Student: How does a nanobody grip a helical patch where small side chains sit among two arginines and a glutamate? That is the problem posed by this archaeal protein, which contains a winged helix-turn-helix HrcA repressor DNA-binding domain.

Target: MSADKLDQLEPDTSAYKIICHLAFRGSVLKPQEIAEALRENGSTVRARLAELKKQGLVDSRPEGYVAVVTPYDLIMKLYRDLGRR

Starting nanobody: QVQLVESGGGLVQPGGSLRLSCAASGFTFSNYVMGWYRQAPGKQRELVARFFPGDGNSYADSVKGRFTISGDNAKNTVYLQMNSLKPEDTAVYYCNAFDDDGDDDGDDIDYWGQGTQVTVSS

A model of the two together, with the target as the first chain:
């Protein structure tokens, strides 16, 4: 399920920054828009989006990418991560 | 113009180690996401590891803890250190360089090496 895959993401990577950006903004964004917003390399963003899509954490649309998980899912992940450390 | 040259493959016993190298030329190494893929006979090519400059790397579940990807910007080279090798790791290993052409229409450019054979056998 998406929650299991979400727990496997490392919080200090660009993959996590991308999923947080999409989920908290609630927007469908193109890879270039994500790269500009996060000040990340475009190749990195596209590669991470492909990984996140394969994991079921984002979905692709004609107009860009959207998070499958909610801001609540991300907050609960952070809460669980803090509880285990 | 872009060239990727793999090396370091060979025959090794189970439990052994190999280090693959991929020398890249014709582009600025830090602008690409470098990676290693592998293809065993009769199987589809699968991702093994990706090197994200200045960021956390990614690995296939089947190799986590055994393989390590790294890069040397000065040499334009990416490495795959393979430890605790198993017969199921037998495959042709391909170096890949992924480039975003700056266009959101989805026309990404992948460059591939010719591959290097890794055989894990008694």
């Amino acid at each position: 399920m998406s929650a299991d895959k979400l727990d496997q993401l490392e919080p200090d990577t660009s993959a996590y920054k991308i999923i947080c950006h999409l989920a908290f903004r609630g927007s469908v964004l193109k890879p270039q828009e994500i790269a500009e917003a996060l000040r990340e390399n475009g190749s990195t963003v596209r590669a991470r989006l492909a990984e996140l899509k394969k994991q079921g954490l984002v979905d692709s649309r004609p107009e860009g990418y959207v998070a499958v998980v909610t801001p609540y899912d991300l907050i609960m992940k952070l809460y669980r991560d803090l509880g285990r450390r | 113009q872009v060239q990727l040259v793999e090396s370091g493959g060979g025959l090794v016993q189970p439990g052994g180690s190999l280090r693959l190298s991929c020398a890249a030329s014709g582009f600025t190494f830090s602008n690409y996401v470098m990676g290693w893929y592998r293809q065993a006979p009769g199987k589809q090519r699968e991702l093994v590891a990706r090197f994200f400059p200045g960021d956390g790397n990614s690995y296939a579940d089947s190799v986590k803890g055994r393989f390590t990807i790294s890069g040397d910007n000065a040499k334009n080279t990416v490495y795959l250190q393979m430890n605790s090798l198993k017969p199921e790791d037998t495959a042709v290993y391909y170096c890949n360089a992924f480039d975003d052409d700056g266009d959101d229409d989805g026309d990404d450019i992948d460059y591939w090496g010719q591959g290097t054979q890794v055989t894990v056998s008694s």

Tutor: It has to accommodate both charges while covering the surface between them. All structures and binding outcomes here are computed, not measured. Numbering is sequential along each chain, with no antibody scheme. Initially, the binder's Val33, Phe52 and Phe98 lie against the target helix from Ser43 to Glu51, while its aspartates pair with target Arg46 and Arg48.

Student: What does the replacement G106D do in the binder's CDR3?

Tutor: It ranks about level with the start, which stays the incumbent, our best design so far. Neither glycine nor aspartate keeps a lasting contact here, so the added charge appears to go unused.

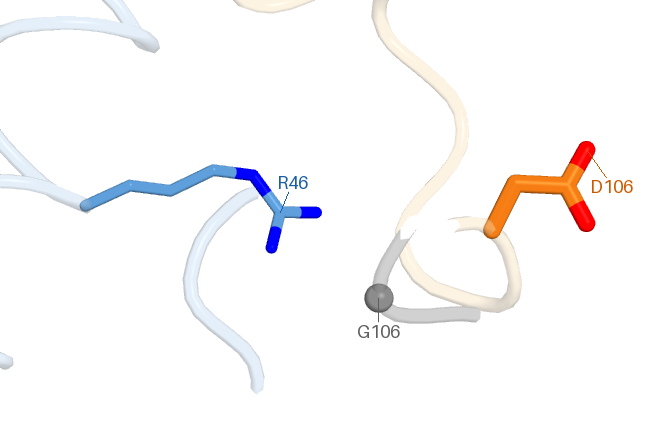
G106D near target Arg46, with the old side chain gray, the new one orange and target residues blue. In every panel, a dashed line is a polar contact in that particular model; the discussion ignores those that don't recur across predictions.

Student: And S58N/F98N, in CDR2 and CDR3?

Tutor: That variant ranks worse. Ser58 hydrogen-bonds to target Glu51, and Phe98 rests against target Ser43 and Arg46. With two asparagines, the binder cannot be placed reliably. Losing the ring may matter, but the replacements are not separated.

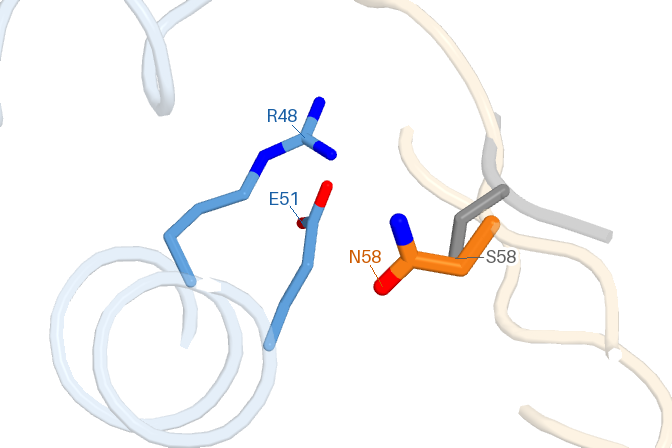
S58N beside target Arg48 and Glu51.

Student: What about F52E in CDR2?

Tutor: Predicted affinity decreases sharply. Phe52 covers target Thr44, Ala47, Arg48 and Glu51, and the variant has no dependable binding geometry. Glutamate probably gives up that broad cover while bringing like charge near Glu51.

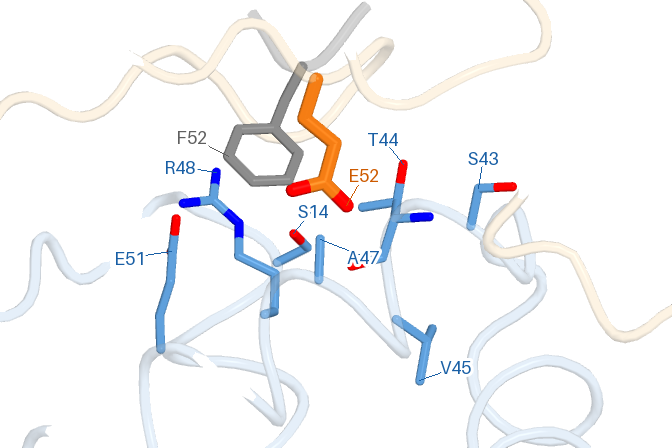
F52E laid onto the earlier pose, with target Thr44, Ala47, Arg48 and Glu51.

Student: And F52E/D104V, which also alters CDR3?

Tutor: It scores far below the incumbent, with no trustworthy placement. Besides the ring, it removes Asp104, which pairs with target Arg46 and hydrogen-bonds to the backbone of target Gln32. F52E alone suffices for a large drop, so valine's effect is unclear.

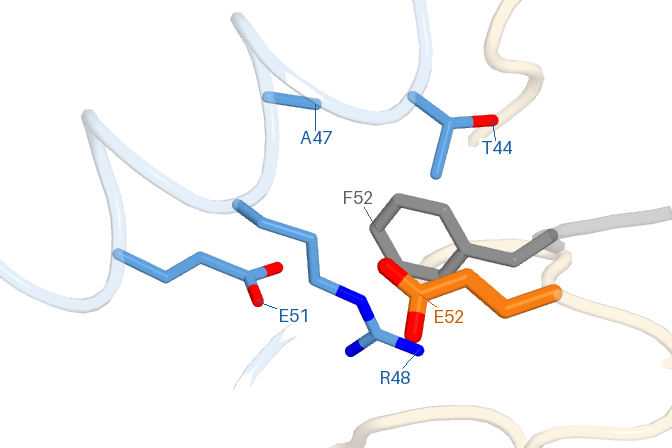
F52E from the double variant, laid onto the earlier pose near target Thr44, Ala47, Arg48 and Glu51.

Student: What happens with D104L alone?

Tutor: The ranking hardly moves, and the incumbent stays. Leucine trades the polar links to target Gln32 and Arg46 for contact with target Pro31. That salt bridge seems dispensable, perhaps because other binder aspartates also reach Arg46.

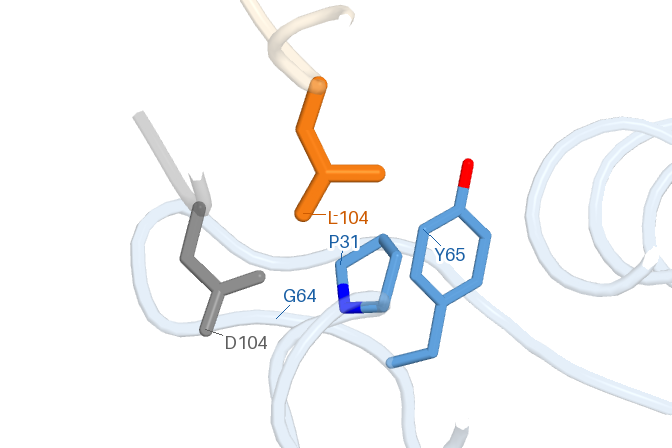
D104L, with the old binder laid onto the new pose near target Pro31, Gly64 and Tyr65.

Student: How does F52W fare?

Tutor: It is predicted to bind worse, and its placement is uncertain. Tryptophan remains aromatic, but its larger double ring may not fit where phenylalanine lies between target Thr44 and Glu51.

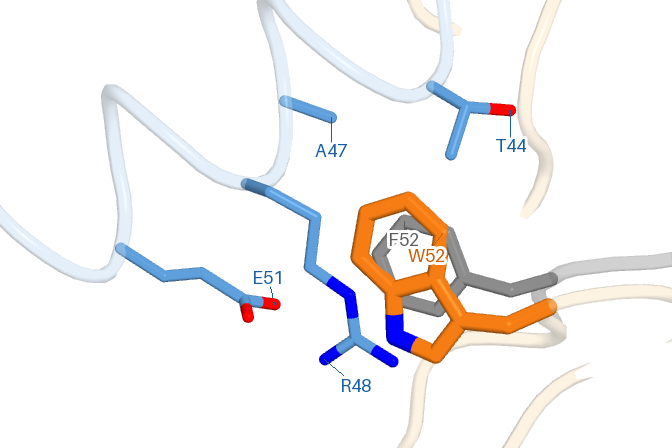
F52W among target Thr44, Ala47, Arg48 and Glu51.

Student: And R50F, also in CDR2?

Tutor: This variant ranks better and becomes the incumbent. Arg50's salt bridge to target Glu51 gives way to a ring lying against the same residue. An exposed ion pair may barely repay the cost of shedding water, whereas phenylalanine can cover glutamate's carbon chain. Other shifts may contribute: binder Phe98 gains target Ala47 and binder Asn31 gains target Asn41, although binder Asp100 loses some contacts.

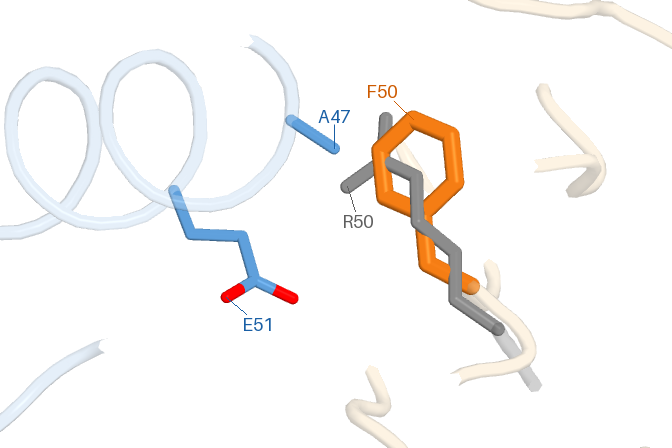
R50F beside target Ala47 and Glu51.

Student: With Phe50 carried forward, what does F52W/G102L do?

Tutor: Predicted affinity decreases greatly, and no clear binding arrangement emerges. Tryptophan is already unfavorable alone. Gly102 in CDR3 only grazes target Arg46, and leucine might crowd the loop, but its share is unknown.

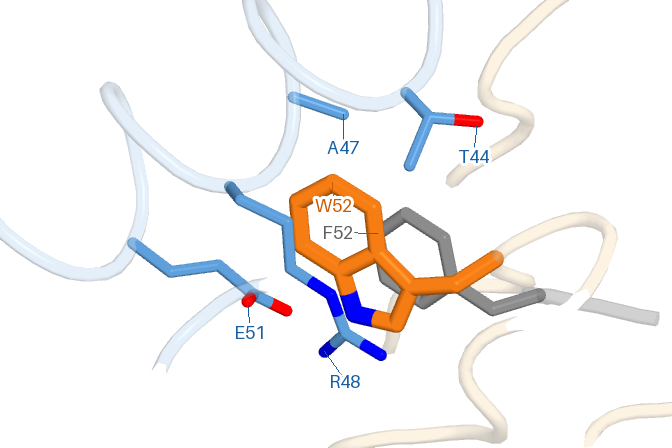
F52W from the double variant, laid onto the earlier pose near target Thr44, Ala47, Arg48 and Glu51.

Student: What about F98T?

Tutor: It ranks far worse. Phe98 spans target Ser43, Arg46 and Ala47. A short, branched threonine probably cannot reach across that surface, and the binder's position becomes uncertain.

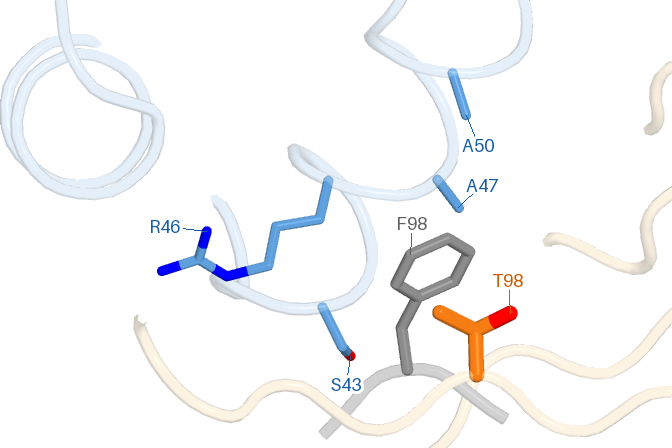
F98T facing target Ser43, Arg46, Ala47 and Ala50.

Student: And N31S/S58Y, in CDR1 and CDR2?

Tutor: The pair scores far below the incumbent. Asn31 touches target Asn41 and hydrogen-bonds through its backbone to target Ser43, while Ser31 holds no lasting contact. Tyr58 gives up serine's bond to target Glu51, instead meeting target Ser43, Thr44 and Ala47 and bonding to Arg48. The binder sits differently, so these contacts probably displace the old interface instead of adding to it.

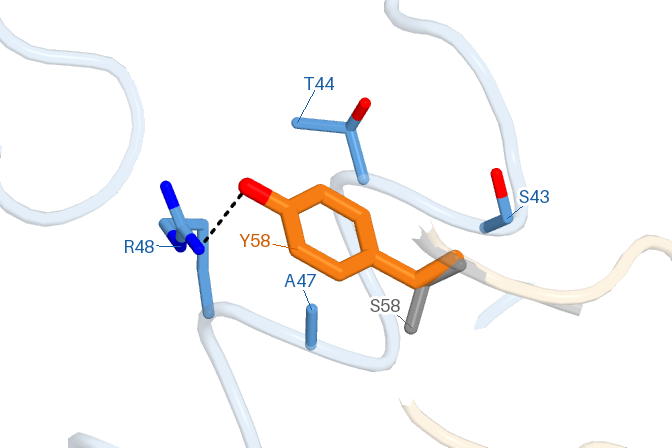
S58Y, with the old binder laid onto the new pose near target Ser43, Thr44, Ala47 and Arg48.

Student: What does V33L do in CDR1?

Tutor: It is predicted to bind far worse. Val33 nestles against target Ser43, Thr44 and Ala47, and leucine yields no convincing fit. Those small residues let the helix come close, so there may be no room for a longer side chain.

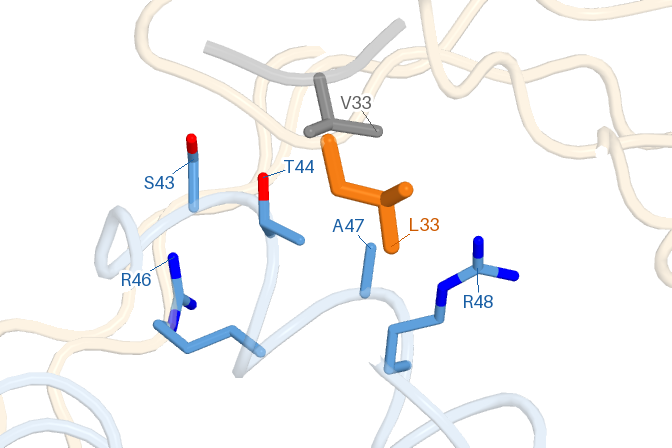
V33L laid onto the earlier pose, near target Ser43, Thr44 and Ala47.

Student: How about F98E?

Tutor: This ranks far worse, without a reliable placement. Glutamate could in principle pair with target Arg46, but as with threonine, the ring's broad contact is gone. The position seems to need surface coverage more than complementary charge.

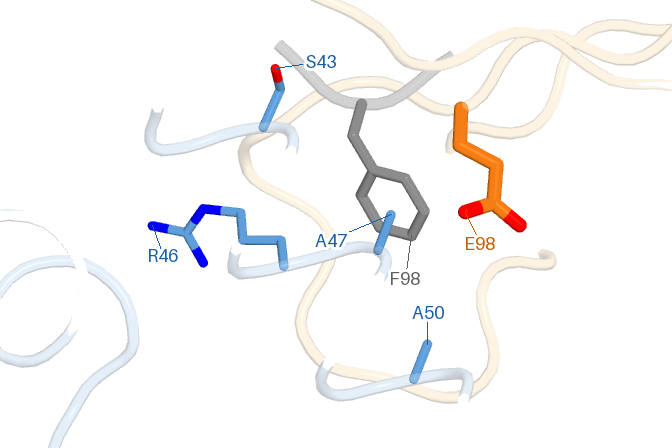
F98E facing target Ser43, Arg46, Ala47 and Ala50.

Student: And D100H, further along CDR3?

Tutor: Predicted affinity decreases steeply. Asp100 hydrogen-bonds to the backbone of target Gly42 and Ser43, whereas histidine merely leans on target Arg46. A carboxylate suits the exposed amide groups at the start of a helix, which plausibly explains the loss. Binder Asn31, Asp103 and Asp104 also lose contacts.

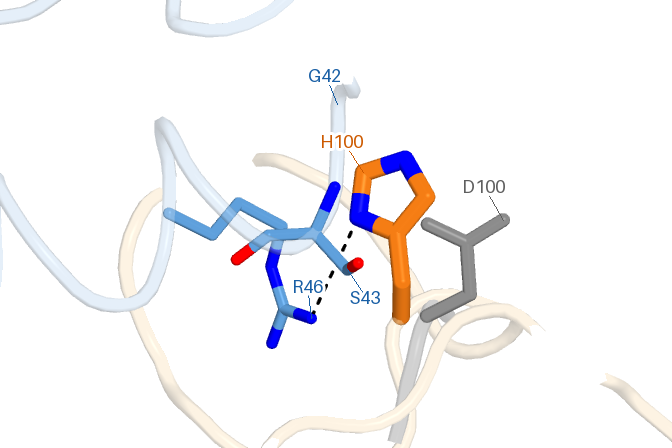
D100H, with the old binder laid onto the new pose near target Gly42, Ser43 and Arg46.

Student: What comes of V33W/F50K?

Tutor: It scores far below the incumbent, and its geometry is unresolved. Lysine could pair with target Glu51, where Phe50 rests, but it removes that ring, and tryptophan likely overfills valine's space by target Ser43 and Thr44. Either could be responsible.

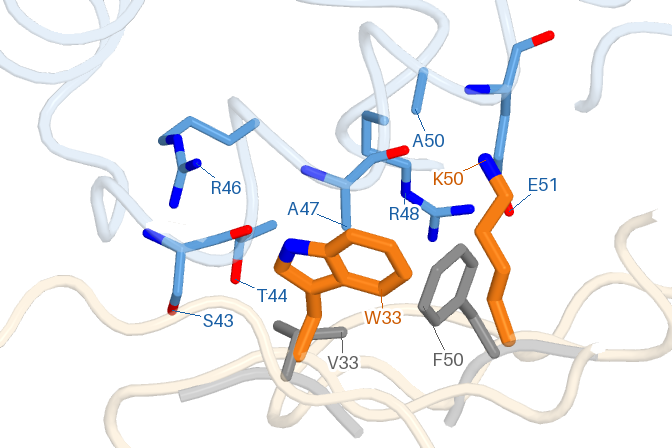
V33W/F50K laid onto the earlier pose, near target Ser43, Thr44, Ala47 and Glu51.

Student: And Y32I/F52Y, in CDR1 and CDR2?

Tutor: Predicted affinity increases, making this the incumbent. Tyr52 keeps the ring's contacts with target Thr44, Ala47, Arg48 and Glu51 and adds a hydrogen bond to Glu51. Binder position 32 only brushes target Ser43, before and after. Binder Phe50 gains target Ala47 as Val33 loses it, and binder Phe98 reaches target Ala50. The new hydroxyl is an attractive explanation, but neither replacement appears alone.

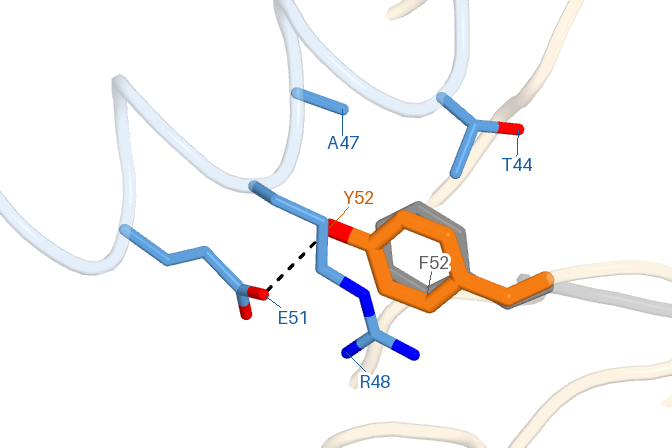
F52Y among target Thr44, Ala47, Arg48 and Glu51.

Student: Keeping Ile32, Phe50 and Tyr52, what does V33S do?

Tutor: The variant ranks far worse and has no well-defined placement. Valine still touches target Ser43 and Thr44, and a smaller, polar serine probably fills that space poorly. Taken with leucine, this suggests a narrow requirement for shape.

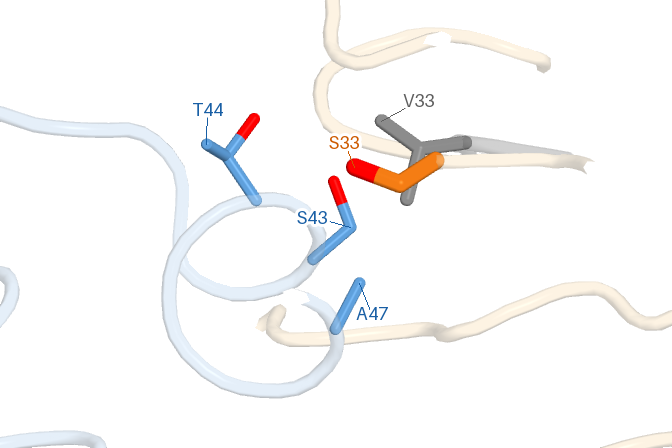
V33S laid onto the earlier pose, near target Ser43, Thr44 and Ala47.

Student: What about G102Y?

Tutor: It is predicted to bind far worse, with no credible docking. Gly102 only skims target Gln32 and Arg46, so lost contacts do not explain this. The loop may need glycine's small size or backbone freedom.

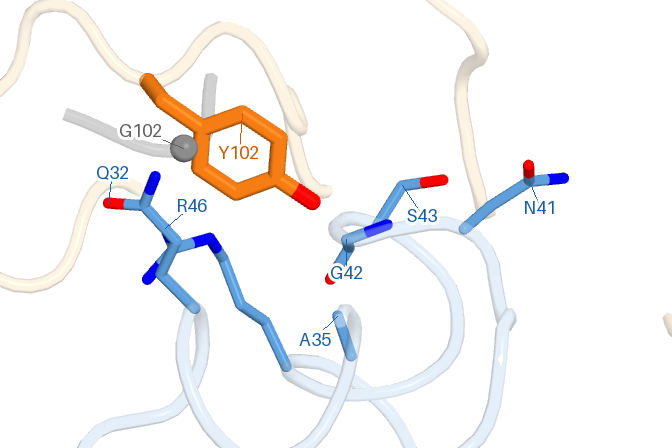
G102Y laid onto the earlier pose, near target Gln32, Gly42 and Arg46.

Student: And D105P/G106D in CDR3?

Tutor: Predicted affinity is essentially unchanged, so the incumbent stays. Unlike Asp105, proline touches target Gly64 and Tyr65, while binder position 106 remains unengaged. Binder Asp103 also gains target Lys30 and Gln32, but these peripheral contacts bring no evident benefit.

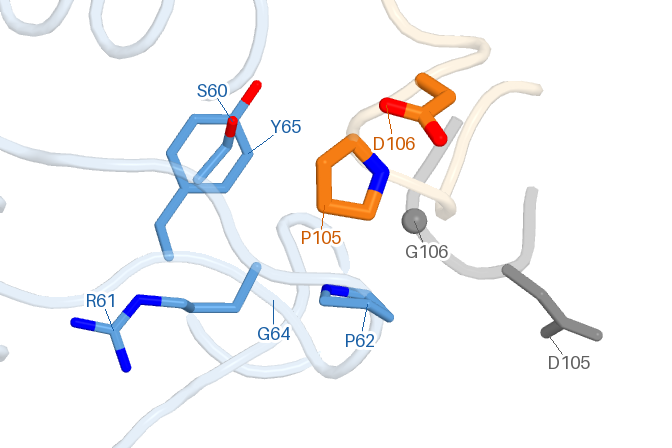
D105P/G106D, with the old binder laid onto the new pose near target Gly64 and Tyr65.

Student: Which design is best overall?

Tutor: The one carrying Y32I/R50F/F52Y. It ranks far better than the start, and its predicted interface is moderately confident.

Final nanobody: QVQLVESGGGLVQPGGSLRLSCAASGFTFSNIVMGWYRQAPGKQRELVAFFYPGDGNSYADSVKGRFTISGDNAKNTVYLQMNSLKPEDTAVYYCNAFDDDGDDDGDDIDYWGQGTQVTVSS

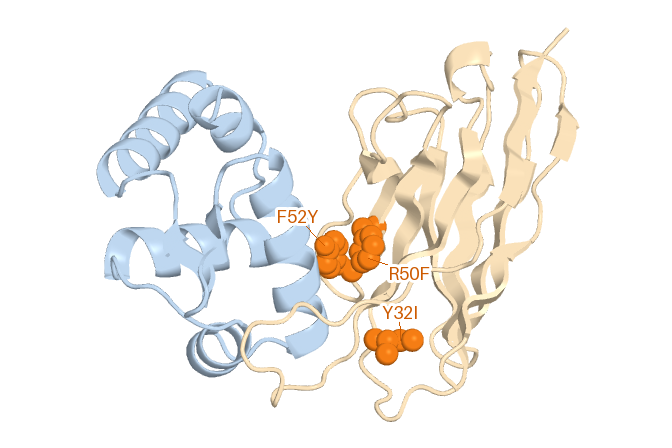
The final complex, with the target pale blue, the binder pale orange and the Y32I/R50F/F52Y side chains as orange spheres.

Student: So what does this target want from a binder?

Tutor: The predictions favor aromatic cover along the target helix: binder Phe50 over Ala47, Phe98 across Arg46, Ala47 and Ala50, and Tyr52, introduced alongside Ile32, bonding to Glu51. They also favor a compact binder Val33 against target Ser43 and Thr44, Asp100 at the backbone of target Gly42, and glycine at 102. Binder Asn31, Asp55 and Ser58 supply modelled polar contacts, though their individual worth is untested. Binder positions 104 to 106 appear tolerant.

In the binder, the predictions argue against glutamate or tryptophan at 52, short polar or acidic residues at 98, histidine at 100, a larger or smaller residue at 33, and bulk at 102. Charged as this site is, they favor well-fitted rings at its center and carboxylates around its rim.